# Antibody swaps against a Corynebacterium IrrE-like protein

The target was the IrrE N-terminal-like domain-containing protein from Corynebacterium.

Target sequence: MGVEVVYHRGGVKGLWIPETRTITLREGMGHRKLRSTFAHELGHAAHDDWPMQDRRLHARQEKAADEFAACVLITPESYEQAERLVGCHEGSMAIELGVTTHIINAWRNLYARQFA

Starting antibody Fv, with VH and VL each numbered sequentially: VH: EVKLHQSGAELVNPGASVKISCKAPGYDFTDFDMEWVKQRPGHGLEWIGEIDPGDGDTNYNEKFKDKATFTADTSSNTAYMQLSSLTSDDSAVYYCAKEDEGYWGQGTTVTVSS VL: DIELTQSPSSMYASLGERVTITCKASQDDINVVNWFQQKPGKSPKTLIYHNIRLYDGVPSRFSGSGSGQDYSLIISSLEFEDMGIYYCLQFGENHATFGGGTKLELK

Every structure and binding outcome here was computed, and nothing was measured.

1. The first step paired VL Y49N with VL G92L, which, according to the prediction, made the binder worse at holding the target. VL Y49 had rested against target L15, while VL G92 only grazed target R9 and G10. The variant could not be placed reliably, but losing an aromatic ring beside a leucine may have hurt.

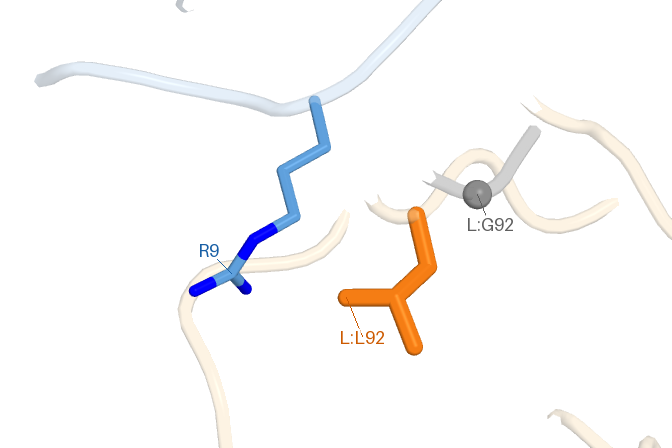
VL G92L beside target R9, with the old side chain gray, the new one orange and target residues blue. Throughout, dashed lines are the polar contacts of just the one model drawn; the text follows the consensus of the predictions, so the two can differ.

2. VH D28S with VL Y49D was a predicted setback. VH D28 had hydrogen-bonded to target H102, and the VL swap put a charge where tyrosine had met hydrophobic target L15. Either could have mattered, though the new contacts were uncertain. The starting design remained the template, the best design so far.

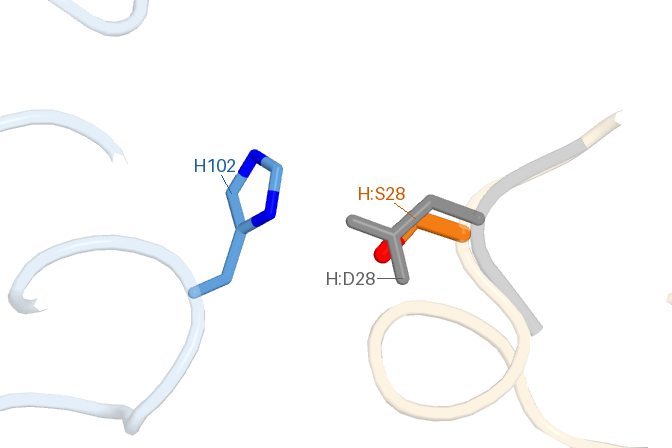
VH D28S near target H102, with the variant laid onto the template's pose.

3. With VH D31N and VL G92Q introduced, predicted affinity rose sharply. VH residue 31 lost its hydrogen bond to target H102 but still leaned against it, and its backbone now bonded to target K13. VH D28 also gained packing against that histidine. VL Q92, like the glycine, only brushed the target. The contacts pointed toward VH, although neither swap was isolated. Both entered the template.

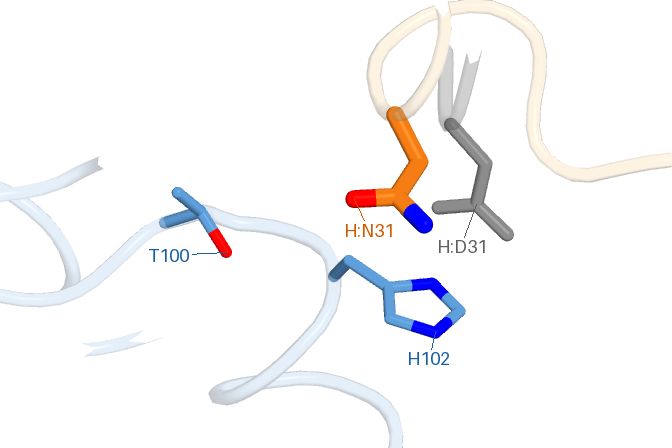
VH D31N with target T100 and H102.

4. The affinity of the VH G54E and VH E99Q variant was predicted to sink below the template's. VH E54 gained packing on target T100 and T101 and hydrogen bonds to the latter. However, VH E99 had held target V12, K13 and R26, the last two through salt bridges, and glutamine met only target G11. Losing that charge plausibly outweighed the gains.

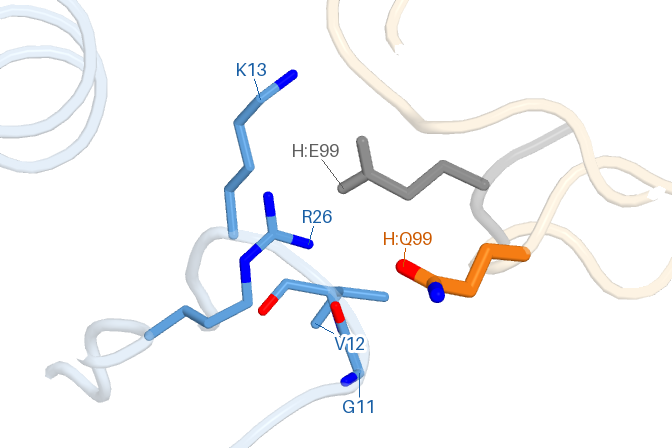
VH E99Q with target G11, V12, K13 and R26.

5. In terms of predicted binding, VH D33I with VH D55K was a long way behind the template. VH D33 had formed salt bridges with target K13 and R26, and VH D55 with target K33. No dependable pose emerged, but removing one negative charge and reversing another probably suited this basic surface poorly.

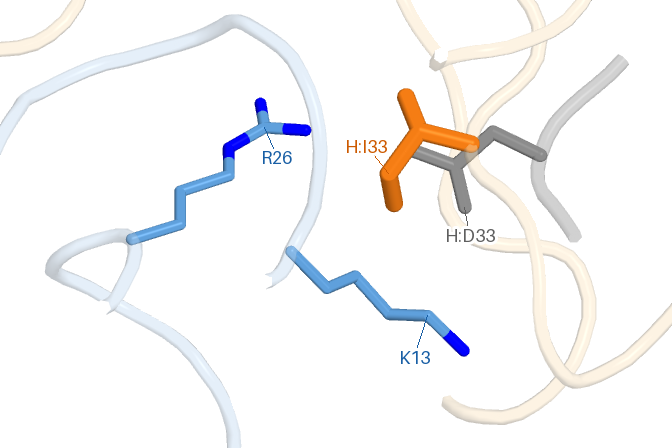
VH D33I with target K13 and R26.

6. According to the prediction, VH F32P and VH D52W made the binder much worse at holding the target. VH F32 had only skimmed target K13, whereas VH D52 had paired with target K33. The new arrangement was unresolved. Tryptophan traded charge for bulk, and proline may have distorted CDR-H1.

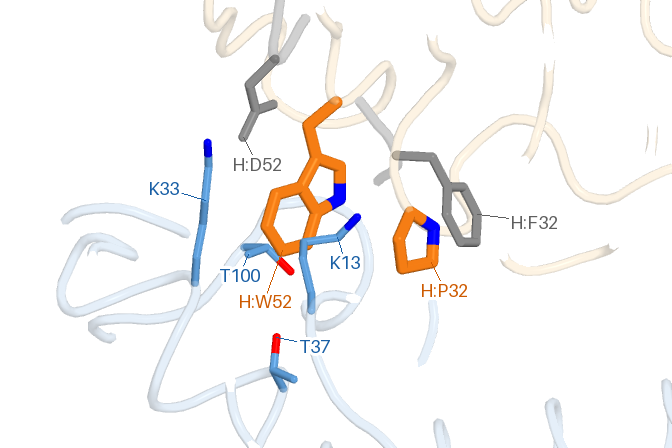
VH D52W and VH F32P with target K13, K33, T37 and T100.

7. VH D28T with VH Y103K amounted to a large predicted setback. VH D28 had both packed against and hydrogen-bonded to target H102, while VH Y103 scarcely reached target R55. Threonine may have served the histidine poorly, or lysine may have been repelled by the arginine, but the modelled complex was too uncertain to tell.

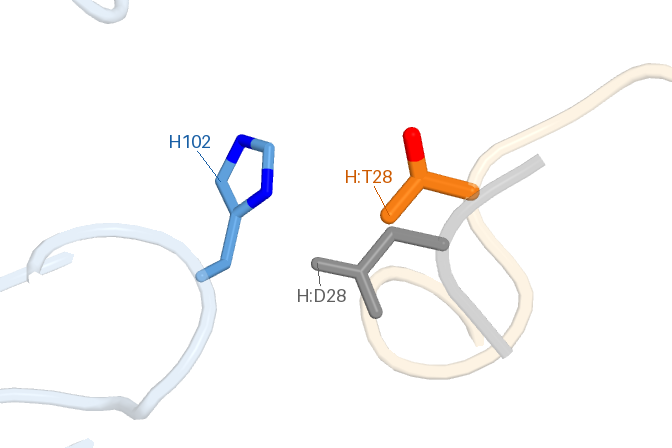
VH D28T beside target H102.

8. With VH G54E and the reversion VL Q92G introduced, computed affinity rose. Where glycine had made no lasting contact, VH E54 formed a salt bridge with target R32, packed against target T100 and hydrogen-bonded to both backbone and side chain of target T101. The reversion gave up only glancing contacts. Both swaps were carried forward, and the result suggested that VH E99Q had been the liability in step 4.

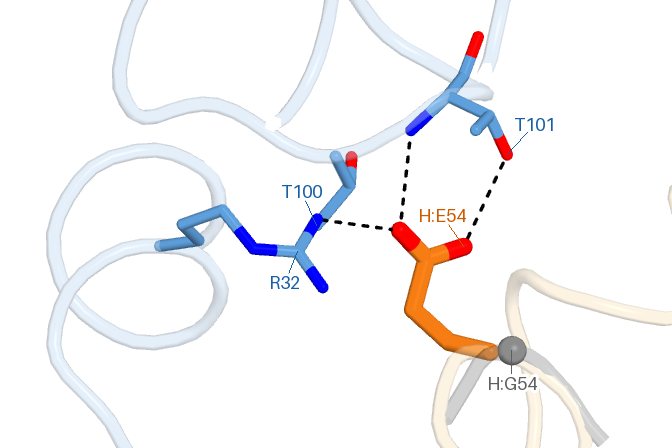
VH G54E with target R32, T100 and T101.

9. The VL R53Y and VL F91T variant's affinity was expected to sink far below the new template's. VL R53 had lain against target L15 and P51 and bonded to the backbone of target W16. VL F91 had covered target G10 and G11. The variant's placement was unreliable, but threonine presumably covered those exposed glycines less well, and tyrosine may not have reproduced the arginine's bond.

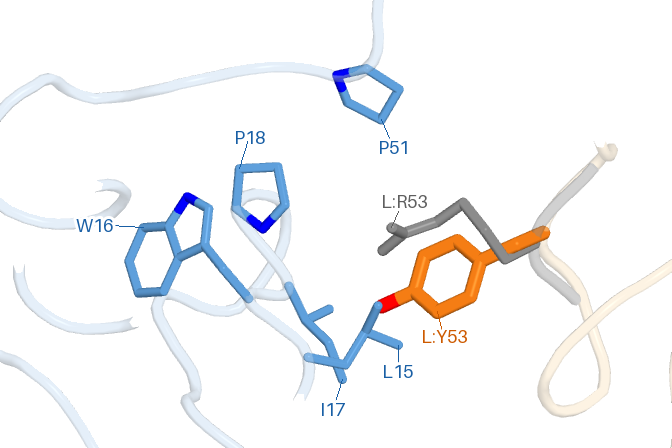
VL R53Y laid onto the template's pose, with target L15, W16, I17, P18 and P51.

10. For modelled binding, VH F32H with VH E99Q was a large move backward. VH H32 still just grazed target K13, but VH Q99 kept none of the glutamate's hold on target V12 and K13. VH D33 also lost its salt bridge to that lysine, suggesting that the acids around it worked together.

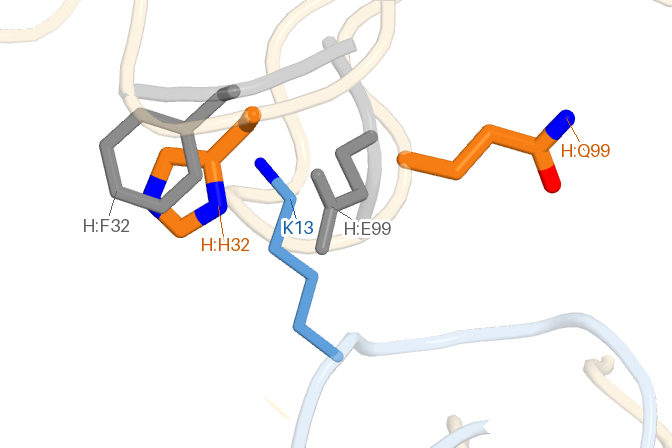
VH E99Q and VH F32H near target K13, with the old binder laid onto the new pose.

11. The prediction had VH D57A and VH E99P making the binder far worse at holding the target. VH residue 57 stayed marginal beside target K33, while the proline abandoned target V12 and K13. VH D28 and VH T30 also lost their hydrogen bonds to target H102 and T101, respectively. New VL contacts with target E19 and Q53 apparently could not compensate.

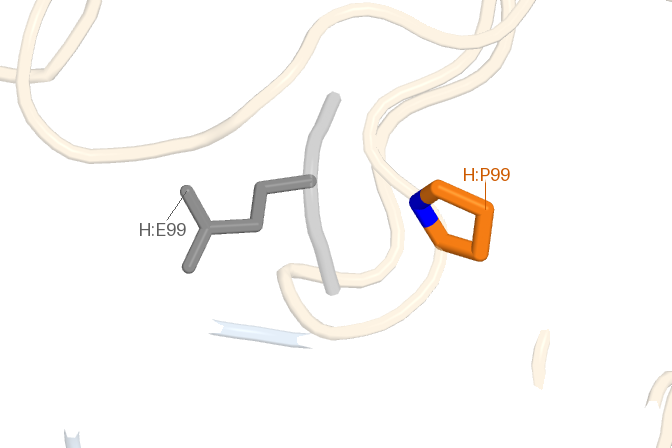
VH E99P, with the old binder laid onto the new pose and no target residue near enough to draw.

12. The computed verdict on VL Y49R with VL F91L was a major setback. In the template, VL Y49 sat against target V12, and VL F91 against target G10 and G11. No trustworthy structure showed the replacements, but this uncharged stretch may have preferred flat rings to a charged or branched side chain.

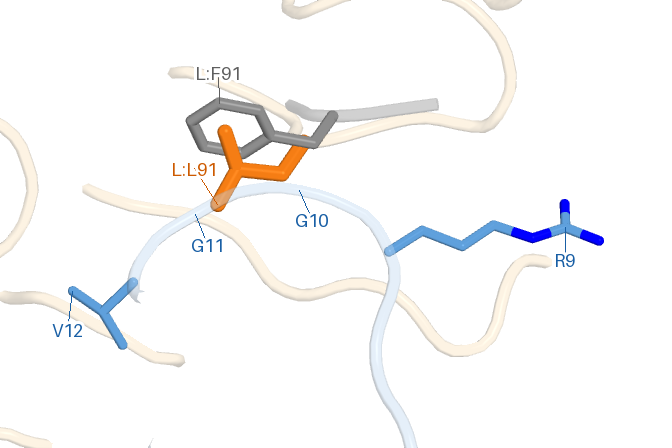
VL F91L laid onto the template's pose, with target R9, G10, G11 and V12.

13. With VH E54D and VL D29F introduced, predicted affinity fell steeply. The shorter VH acid kept its bridge to target R32 and one hydrogen bond to target T101, but lost the backbone bond there and the packing on target T100. VL F29 merely leaned on target R9 in place of a salt bridge. Both reach and charge may have counted.

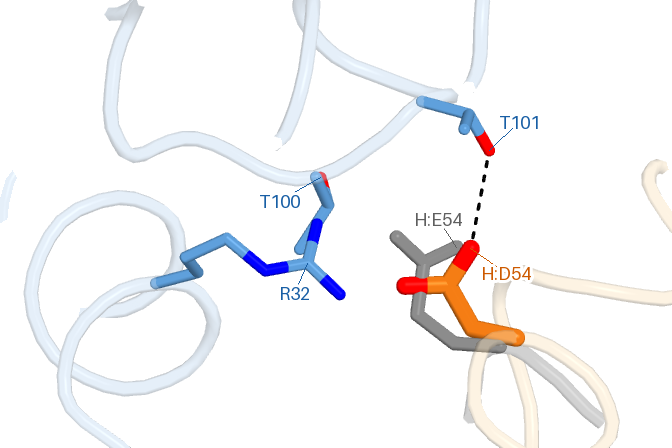
VH E54D with target R32, T100 and T101.

14. The VH E54M and VL D29P variant's affinity was predicted to drop far below the template's. Methionine rested on target K33 and T100 but could not supply the salt bridge to target R32, and the bonds to target T101 vanished. Proline let go of target R9. Nonpolar contact seemed a poor substitute for these polar links.

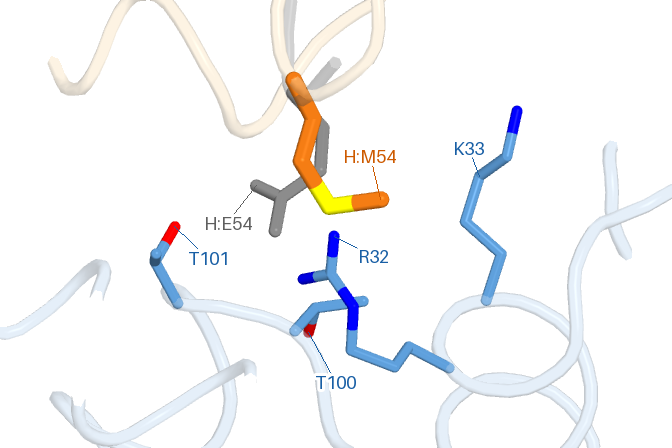
VH E54M with target R32, K33, T100 and T101.

15. In computed binding, VH E99N with VH D100W was a large loss relative to the template. Asparagine removed the charge that had paired with target K13, and tryptophan added bulk where VH D100 had hardly met target V12. The pose was uncertain, but the result fitted the earlier losses on replacing VH E99.

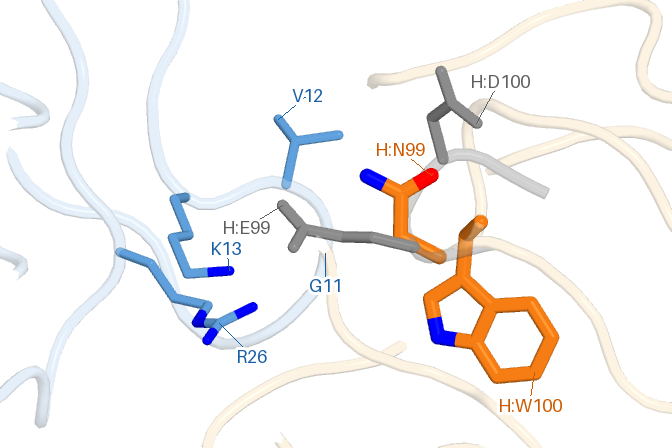
VH E99N and VH D100W laid onto the template's pose, with target G11, V12, K13 and R26.

16. According to the prediction, VH T30S and VH N31E greatly weakened the binder's hold. Serine lost the threonine's hydrogen bond to target T101, and VH E54 lost one there too. VH E31 kept the backbone bond to target K13 and the packing on target H102, so the damage may have centred on target T101.

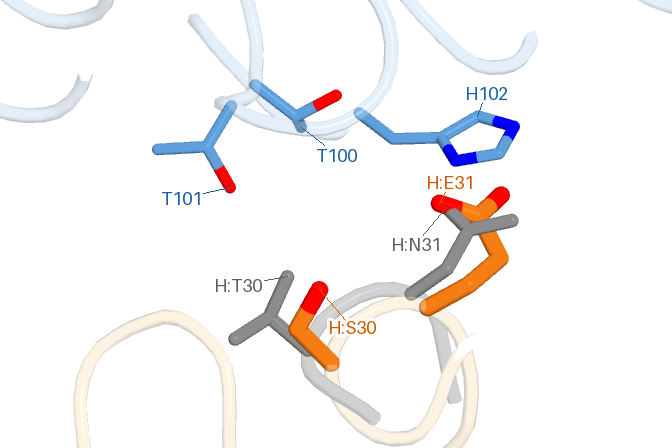
VH N31E and VH T30S with target T100, T101 and H102.

17. VH N31L with VL N31S came out as a predicted setback. Leucine preserved the asparagine's contacts, and VL S31 newly engaged target H8 and the backbone of target R9. Meanwhile, VH D28 lost its packing on target H102, as did VL R53 on target P51. This mixed picture did not clearly explain the decline.

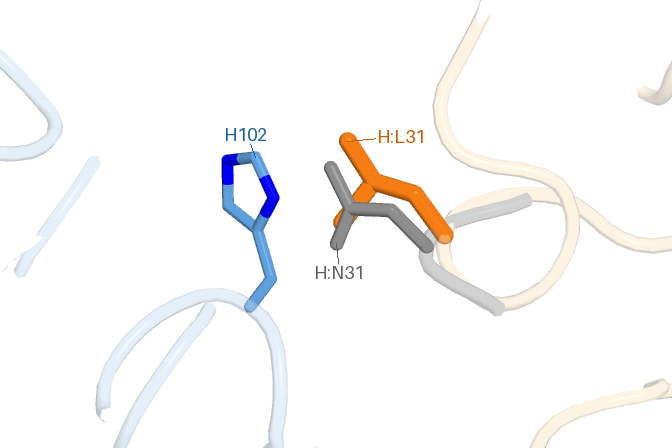
VH N31L beside target H102.

18. With VH F32A and VL D29E introduced, modelled affinity fell a long way. VL E29 kept the salt bridge to target R9. Although VH F32 had made little contact itself, VH D28 now lost target H102 and VH D33 lost its bridge to target K13. The ring may have braced CDR-H1, consistent with the proline and histidine variants.

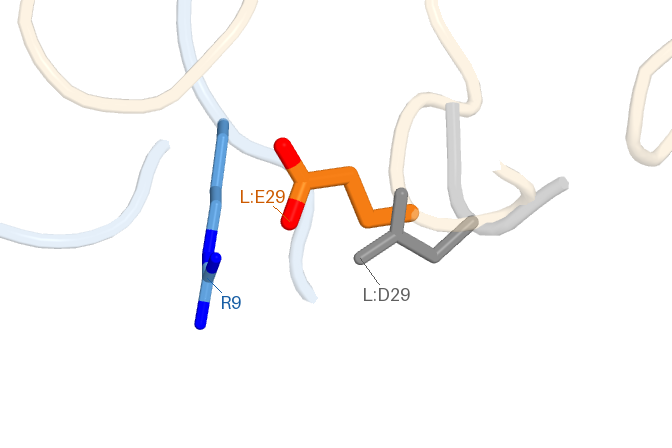
VL D29E beside target R9.

The best design overall was the template from step 8, which was predicted to bind far better than the start. It carried VH D31N and VH G54E, with VL residue 92 back at glycine.

Final sequence: VH: EVKLHQSGAELVNPGASVKISCKAPGYDFTNFDMEWVKQRPGHGLEWIGEIDPEDGDTNYNEKFKDKATFTADTSSNTAYMQLSSLTSDDSAVYYCAKEDEGYWGQGTTVTVSS VL: DIELTQSPSSMYASLGERVTITCKASQDDINVVNWFQQKPGKSPKTLIYHNIRLYDGVPSRFSGSGSGQDYSLIISSLEFEDMGIYYCLQFGENHATFGGGTKLELK

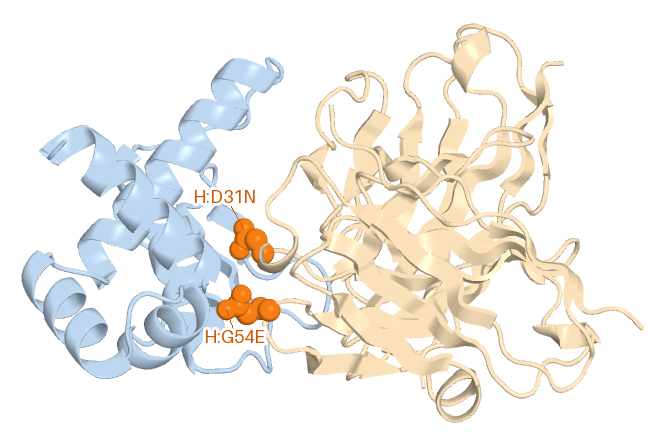
The final complex, with the target pale blue, the binder pale orange and the side chains changed by VH D31N and VH G54E as orange spheres.

The predictions favored acids facing the target's basic residues: VH D33, D52 and E99 around target K13, VH D33 also at target R26, VH D52 and D55 at target K33, and VL D29 at target R9. At VH 54 they favored glutamate, long enough to span target R32, T100 and T101. Polar VH D28, T30 and N31 suited target T101 and H102, apparently supported by aromatic VH F32.

On the VL side, the favored design kept aromatic Y49 and F91 over target G10 to V12, VL V32 and H50 against target H8, and the long VL R53 across target L15 to the backbone of target W16.

Because swaps came in pairs, these individual preferences remained inferences. Taken together, the predictions argued against neutralizing or reversing the salt-bridging acids, shortening VH E54, stripping the aromatic rings, or putting proline or tryptophan into the contact loops at the positions tried.